# Mutations in a nanobody against an actinomycete NlpC/P60 protein

The starting design was a 113-residue nanobody (VHH) modelled against an NlpC/P60 domain-containing protein from Actinomycetes. Numbering runs sequentially along each chain shown and follows no antibody scheme.

Target: MKIATVTAPVATLWSRPDAPRPGVDAAALGPCSDARSWVAGLDDTGRMYTGVLTQLLHGEQVLIEEVRDGWARVVATEQPAAKLDPRGYPGWLPLDQLSVRETADGGPPVIDPVAALAAARAWRGTPYVWGGLTPYGIDCSGLVHLAYRQLGVTMPRDADDQRAATADVPLGGERPGDLYFFGPGDGTVAHVGFVTAPPHPDGTRHMLHACGDAHLVIEEPLRPHRVATLIGAGRVTR

Starting design: QVQLQESGGGLVQPGGSLRLSCAASGTIFEDLVLGWYRQAPGKERELVASINTNGVTYYAESVEGRFTISRDNVKNTLYLQMNSLKPEDTAMYYCRDLLYGSWGQGTQVTVSS

The predicted pose of the binder on its target:
Amino acid sequence: MKIATVTAPVATLWSRPDAPRPGVDAAALGPCSDARSWVAGLDDTGRMYTGVLTQLLHGEQVLIEEVRDGWARVVATEQPAAKLDPRGYPGWLPLDQLSVRETADGGPPVIDPVAALAAARAWRGTPYVWGGLTPYGIDCSGLVHLAYRQLGVTMPRDADDQRAATADVPLGGERPGDLYFFGPGDGTVAHVGFVTAPPHPDGTRHMLHACGDAHLVIEEPLRPHRVATLIGAGRVTR
Amino acid sequence: QVQLQESGGGLVQPGGSLRLSCAASGTIFEDLVLGWYRQAPGKERELVASINTNGVTYYAESVEGRFTISRDNVKNTLYLQMNSLKPEDTAMYYCRDLLYGSWGQGTQVTVSS
């Protein structure tokens, strides 16, 4: 195993080396990847493609487990995914987007949910892209992950792991900067958003989230299906 | 590797105007989500305005209607136009890259008669 660093502007982490769609995903590949052009070339269905697992920004670290035909099987150590790998988020990316070289870590973490919410608000209007972690496309858990990264806090990449990493907050006691979690009632966590205000006296709740239905990051009252699927709230404490 | 340098701070009377600039280098500027933070003495840094890659803006309530954030992707420069300045706007103002987390070194704005 070798430690490497992302040298491309953005490295998309793919489920398999053959997951990139011919004639569609070319802008996401190569040492000079172009996330803007990549998302611009996708329609709404194309932005929901599950062959995209996540994205890594320039300077992120990975462990290389295997190299095959110009592809690297890696673990993204700065994107925790305990359900998949205790070391980080596993997947595939082109070898030419990496350099085998260590980088220094950032400064000490600042645990401040209100500051995380403020950072997340800057992403309003960013398009929704499944697995996205860039200003051109981001998903629900990616917004949380990236907002906390600004504070030196390494949140898990996916919403279910994010719920497991937060302290439960009884509904009614949630505060701005806490997280709402949503799911179909079978224990799965399908969505996450930032609490933006205490519950209104009439029981109305509000959040900031990357919303697949709205196709963008939006601050809004919980839609009826979000009210119906609300599992609970969580607070980042460490 | 993103480098940010603020300028345009100074002393101004209440009701006056200033325009802050932030020059960016070390990355593709148009890919950045950018913001202005401020820190008054004894207070935490607070986000006062931000602008994303599509030009969508956010403003803190305390400055909405008085401050305007803008970006020039040709000059790789972020701006904050501050009008109707009040003594409570006195702070060190910082430019920040909200994608990679880089901070500028700050420029002082002082509003007093």

The nanobody sat across the target's helical stretch from Ala118 to Trp123 and the loop carrying Pro135 and Tyr136. CDR1 and CDR2 each touched both regions, framework Leu47 rested on the target's Ala118, and CDR3 reached the target's Leu57, Trp123, Pro135 and Gln150.

All structures and binding changes here were computed, and none was checked by measurement. Each variant was made from, and compared with, the incumbent, the best design up to that point.

## Val33Trp/Leu98Gln

In CDR1, Val33 had packed against the target's Ala122, Trp123 and Pro135, while the backbone of CDR3 Leu98 hydrogen-bonded to the target's Gln150. After Val33Trp/Leu98Gln, the binder showed a large loss in predicted affinity. No reliable pose emerged. Tryptophan may have been too bulky for the valine's niche, though the two mutations were not separated.

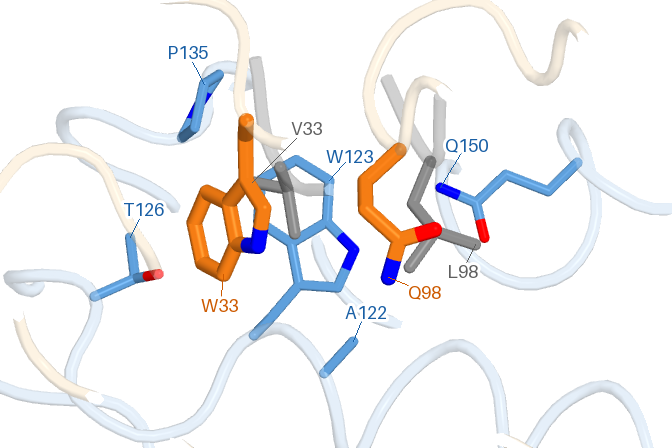
Val33Trp/Leu98Gln near the target's Ala122, Trp123, Pro135 and Gln150, with old side chains gray, new ones orange and target residues blue. The close-ups each come from a single predicted structure, whose polar contacts are dashed; the description keeps to bonds found in a majority of the models.

## Tyr100Thr

Tyr100 in CDR3 had only grazed the target's Pro9, Leu57 and His58. In the Tyr100Thr variant, modelled recognition of the target was much poorer, and the binder's position was uncertain. Such light contacts did not explain the loss; the ring may have supported the shape of CDR3.

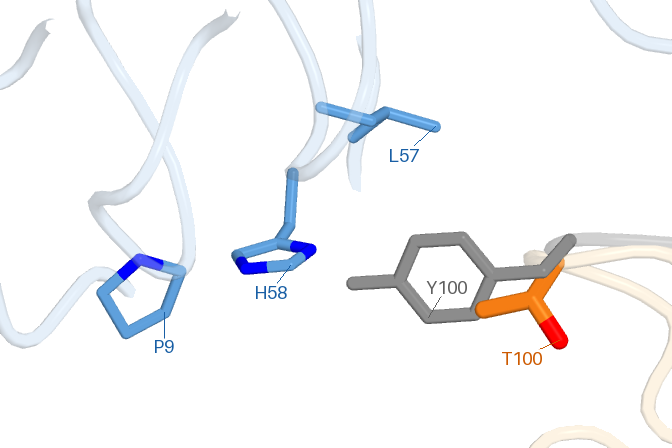
Tyr100Thr beside the target's Pro9, Leu57 and His58.

## Tyr58Ile

Tyr58 in CDR2 had lain against the target's Arg121. Variant Tyr58Ile was predicted to be strongly affinity-lowering, and it could not be placed with confidence. A short, β-branched side chain may have been unable to reach along the arginine as tyrosine had.

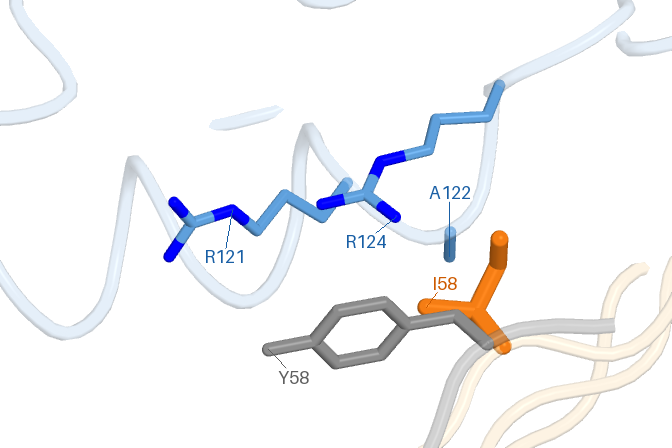
Tyr58Ile with the target's Arg121, Ala122 and Arg124.

## Leu99Phe/Tyr100Asn

In CDR3, Leu99 had occupied a hydrophobic patch formed by the target's Leu57, Trp123 and Pro135, with Tyr100 at its edge. Predicted affinity for Leu99Phe/Tyr100Asn fell sharply, leaving no dependable pose. Replacing Tyr100 had already been costly on its own, so this said little about phenylalanine at 99.

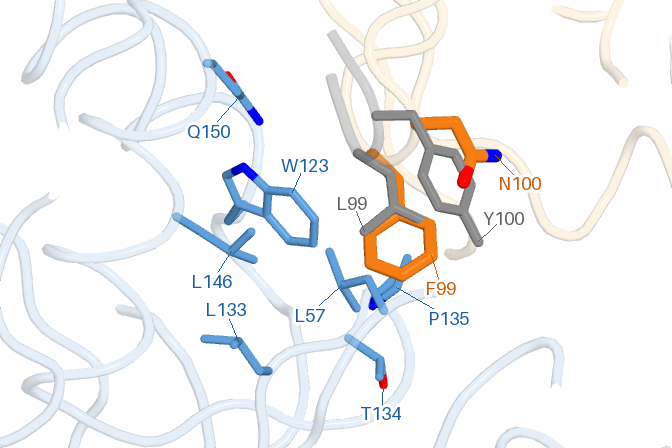
Leu99Phe/Tyr100Asn near the target's Leu57, Trp123, Pro135 and Leu146.

## Asp31Gly/Leu99Asn

Asp31 in CDR1 had packed against and hydrogen-bonded to the target's Tyr136, and Leu99 had sat in the hydrophobic patch. The computed outcome of Asp31Gly/Leu99Asn for target engagement was a large loss, with the binding mode unresolved. Glycine removed a hydrogen-bonding side chain and asparagine brought a polar amide to a greasy surface; either could have been responsible.

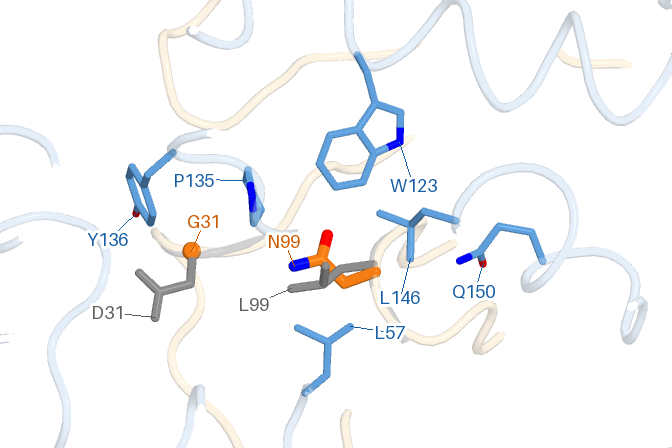
Asp31Gly/Leu99Asn laid onto the earlier design's pose, with the target's Leu57, Trp123, Pro135 and Tyr136.

## Tyr58Ala/Tyr100Trp

The binder's Tyr58 had covered the target's Arg121, and Tyr100 had brushed the target's Pro9, Leu57 and His58. Within the binder, the Tyr58Ala/Tyr100Trp change greatly decreased predicted affinity. No convincing complex formed. Alanine probably left the arginine uncovered, which made it impossible to judge the larger ring at 100.

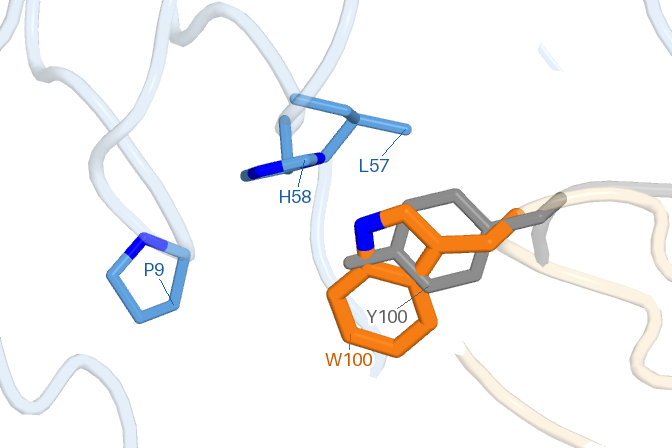
Tyr100Trp beside the target's Pro9, Leu57 and His58.

## Ser50Thr/Leu99Tyr

Ser50 in CDR2 had touched the target's Ala122, and Leu99 the target's Leu57, Trp123 and Pro135. After Ser50Thr/Leu99Tyr, the binder showed a gain in predicted affinity, and this variant became the incumbent.

Thr50 stayed on Ala122. Tyr99 kept the leucine's partners, added the target's Leu133, Thr134 and Leu146, and hydrogen-bonded to the Leu133 backbone. The ring seemed to fill the patch more completely, with its hydroxyl probably supplying the polar anchor. A contribution from Thr50 could not be excluded.

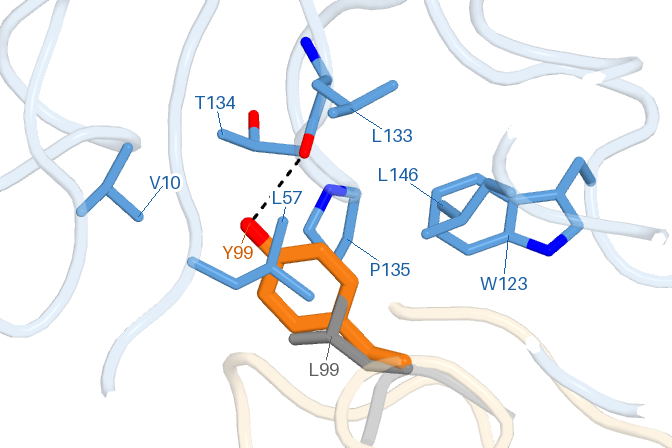
Leu99Tyr among the target's Leu57, Trp123, Leu133, Thr134, Pro135 and Leu146.

## Tyr58Arg/Leu98Ile

The binder's Tyr58 had packed on the target's Arg121, and the Leu98 backbone had bonded to the target's Gln150. In the Tyr58Arg/Leu98Ile variant, modelled recognition was far poorer, with no trustworthy pose. A positive charge beside the target's Arg121 and Arg124 was plausibly repelled, and branching at 98 may also have disturbed CDR3.

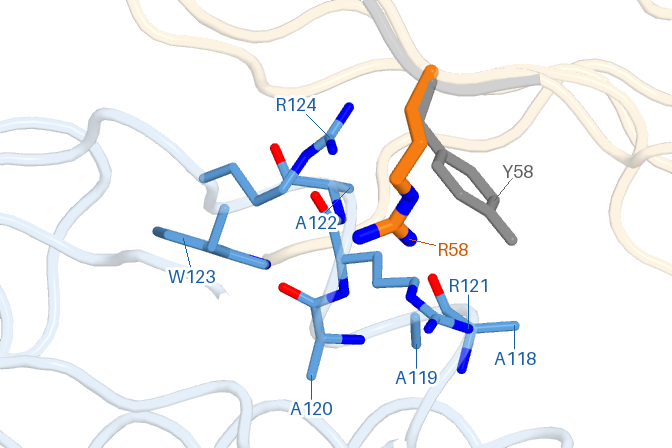
Tyr58Arg laid onto the earlier design's pose, beside target residues Ala118 to Arg124.

## Thr53Pro/Tyr58Phe

In CDR2, Thr53 had rested on the target's Tyr136 and Tyr58 on the target's Arg121. Variant Thr53Pro/Tyr58Phe was predicted to be affinity-lowering.

Pro53 packed on the target's Pro135 and Tyr136, Phe58 met both Arg121 and Arg124, and the binder's Asp31 gained a salt bridge to the target's Arg36. These additions did not account for the decline. Proline may have strained the loop, or the lost tyrosine hydroxyl may have mattered.

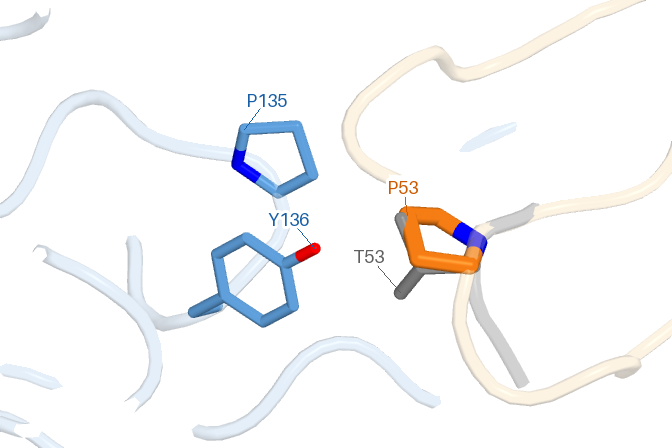
Thr53Pro against the target's Pro135 and Tyr136.

## Asn54Phe

Asn54 in CDR2 had made only glancing contact with the target's Gly125. Predicted affinity for Asn54Phe went up, and the mutation was carried forward.

Phe54 packed against the target's Pro127 and Tyr136, and neighbouring Thr53 gained a hydrogen bond to the target's Pro135 backbone. Proline and tyrosine rings are good partners for an aromatic side chain, so phenylalanine probably buried unused surface and settled CDR2 against the target.

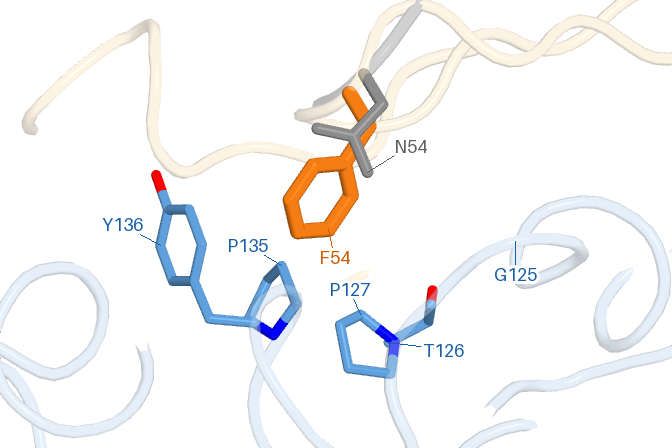
Asn54Phe near the target's Gly125, Pro127, Pro135 and Tyr136.

## Tyr58Met/Arg96Lys

In the incumbent, Tyr58 had touched the target's Arg121 and Arg124, while CDR3 Arg96 packed on the target's Gln150 and hydrogen-bonded to its backbone. The computed outcome of Tyr58Met/Arg96Lys for engagement was an improvement, and the pair joined the incumbent.

Met58 packed on Arg124 alone, and Lys96 hydrogen-bonded to Gln150. The contacts offered no clear explanation, and neither mutation was isolated. Methionine is long, flexible and uncharged, so it may have followed an arginine's aliphatic stem in a way that isoleucine, alanine and arginine could not.

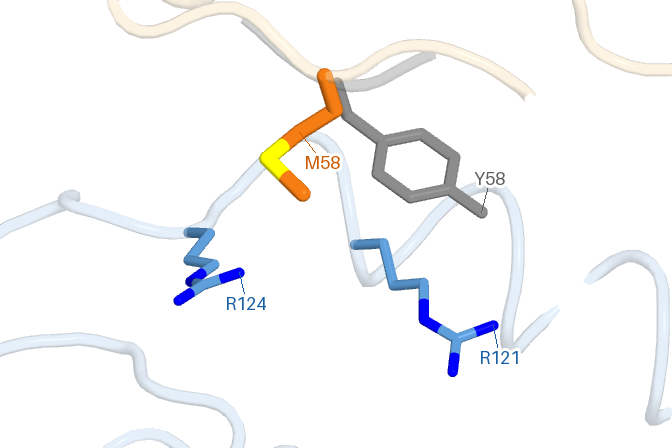
Tyr58Met with the target's Arg121 and Arg124.

## Lys96Arg/Tyr99Leu

These mutations restored two starting residues in CDR3. Lys96 had bonded to the target's Gln150, and Tyr99 had filled the hydrophobic patch and bonded to the target's Leu133 backbone. The Lys96Arg/Tyr99Leu change greatly decreased the binder's predicted affinity.

Arg96 bonded to the Gln150 backbone, but Leu99 gave up Thr134, Leu146 and the Leu133 hydrogen bond. Elsewhere, the binder's Met58 reached the target's Arg121, the Leu98 backbone bonded to Gln150, and framework Glu44 no longer sat near the target's like-charged Asp112. The loss despite these compensations pointed to Tyr99, although position 96 had changed too.

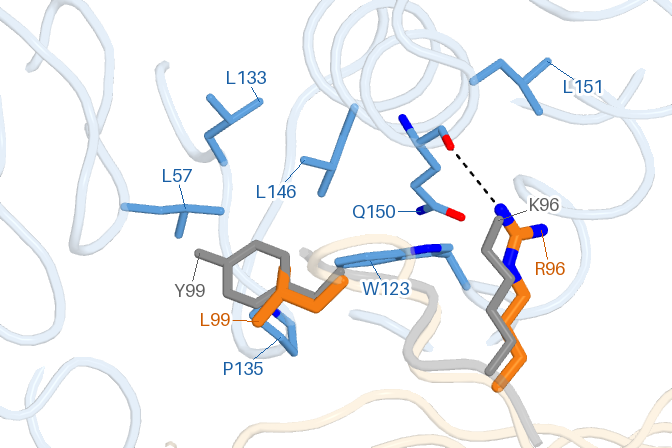
Lys96Arg/Tyr99Leu near the target's Leu57, Trp123, Leu133, Leu146 and Gln150.

## Glu30Ile/Leu98Val

The backbone of CDR1 Glu30 had hydrogen-bonded to the target's Tyr136, and Leu98 had packed on the target's Ala119. After Glu30Ile/Leu98Val, the binder showed a large loss in predicted affinity.

Ile30 lay on the target's Thr134, Pro135 and Tyr136 without that hydrogen bond, and Val98 touched Ala119 and Ala122. The binder's Phe29 reached the target's Pro9 and His58, and Asp31 paired with the target's Arg36. However, the binder's Leu47, Thr53 and Tyr100 lost their packing on Ala118, Tyr136 and Leu57, respectively. The nanobody appeared to have shifted, trading established contacts for less useful ones.

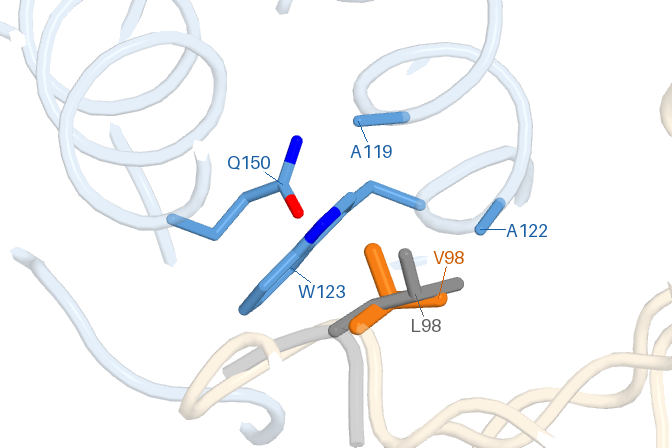
Leu98Val near the target's Ala119, Ala122, Trp123 and Gln150.

## Asp31Tyr/Phe54Glu

The binder's Asp31 had packed on and bonded to the target's Tyr136, and Phe54 had covered the target's Pro127 and Tyr136. In the Asp31Tyr/Phe54Glu variant, modelled recognition was poorer.

Tyr31 packed on the target's Pro9, Val10, Ala35 and Tyr136 and bonded to the Ser33 and Ala35 backbones. Glu54 merely skimmed the target's Arg36 and Tyr136, and Thr53 lost its bond to Pro135. CDR3 also rearranged, exchanging the Lys96 bond to Gln150 for backbone bonds from Leu98 and Tyr99. Losing the ring at 54 probably outweighed anything Tyr31 added.

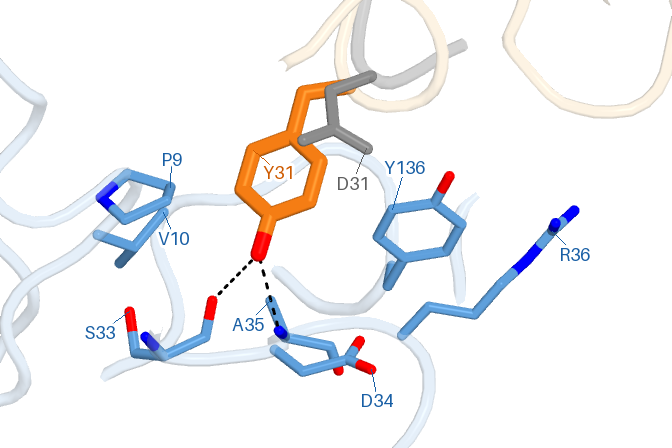
Asp31Tyr among the target's Pro9, Val10, Ser33, Ala35 and Tyr136.

## Asn52Ser/Phe54Gly

In CDR2, Asn52 had hydrogen-bonded to the target's Arg124 backbone, and Phe54 had packed on the target's Pro127 and Tyr136. Variant Asn52Ser/Phe54Gly was predicted to be strongly affinity-lowering.

Ser52 only grazed the target's Ala122, Gly54 made no lasting contact, and the bond from Thr53 to Pro135 disappeared. Shortening both side chains seemed to strip CDR2 of its main anchors.

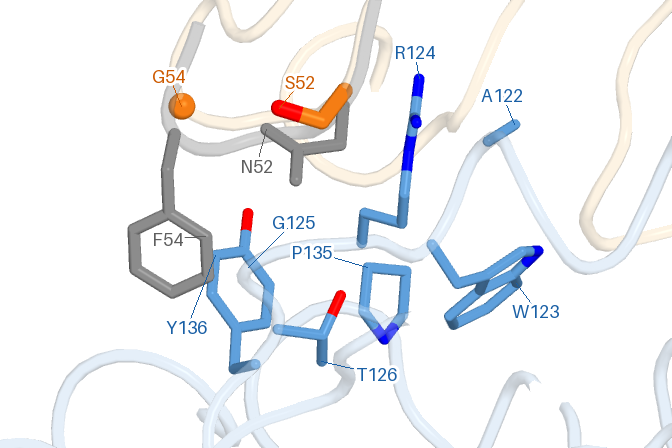
Asn52Ser/Phe54Gly near the target's Ala122, Arg124, Pro135 and Tyr136.

## The resulting design

The best design overall carried Ser50Thr/Asn54Phe/Tyr58Met/Arg96Lys/Leu99Tyr. It was predicted to bind far better than the starting design, and its interface was modelled with confidence.

Final design: QVQLQESGGGLVQPGGSLRLSCAASGTIFEDLVLGWYRQAPGKERELVATINTFGVTMYAESVEGRFTISRDNVKNTLYLQMNSLKPEDTAMYYCKDLYYGSWGQGTQVTVSS

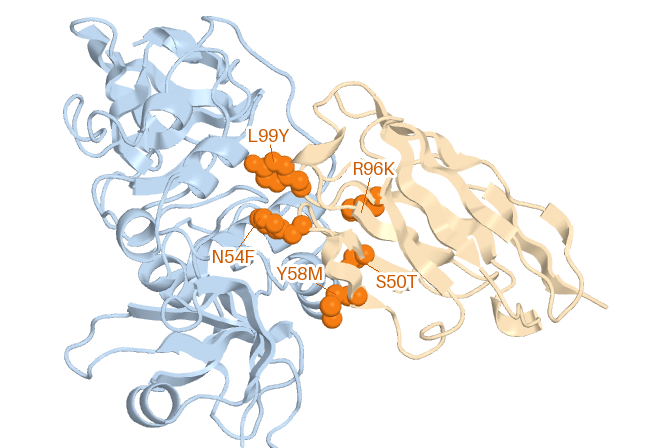
The final complex, with the target pale blue, the binder pale orange and side chains that differ from the start as orange spheres.

## What the target wants from a binder

The predictions favored two aromatic anchors. Tyrosine at binder position 99 filled the patch around the target's Leu57, Trp123, Pro135 and Leu146 and bonded to the Leu133 backbone. Phenylalanine at 54 covered the target's Pro127 and Tyr136, and was the only mutation to give a predicted gain by itself.

Around these, the favored binder kept compact Val33 and Thr50 against the target's Ala122, and a long, uncharged residue at 58 by the target's arginines. Hydrogen bonds ran from the binder's Glu30 backbone and Asp31 to Tyr136, from Asn52 to Arg124, from Thr53 to Pro135 and from Lys96 to Gln150. Leu98 and Tyr100 were best left alone, despite their modest contacts.

The predictions argued against isoleucine at 58 and threonine at 100. On the weaker evidence of paired mutations, they also disfavored bulk at 33, shortening at 52, proline at 53, glycine or glutamate at 54, alanine or arginine at 58, and a smaller side chain at 99. New contacts were no guarantee of better predicted binding, particularly when existing anchors were given up to make them.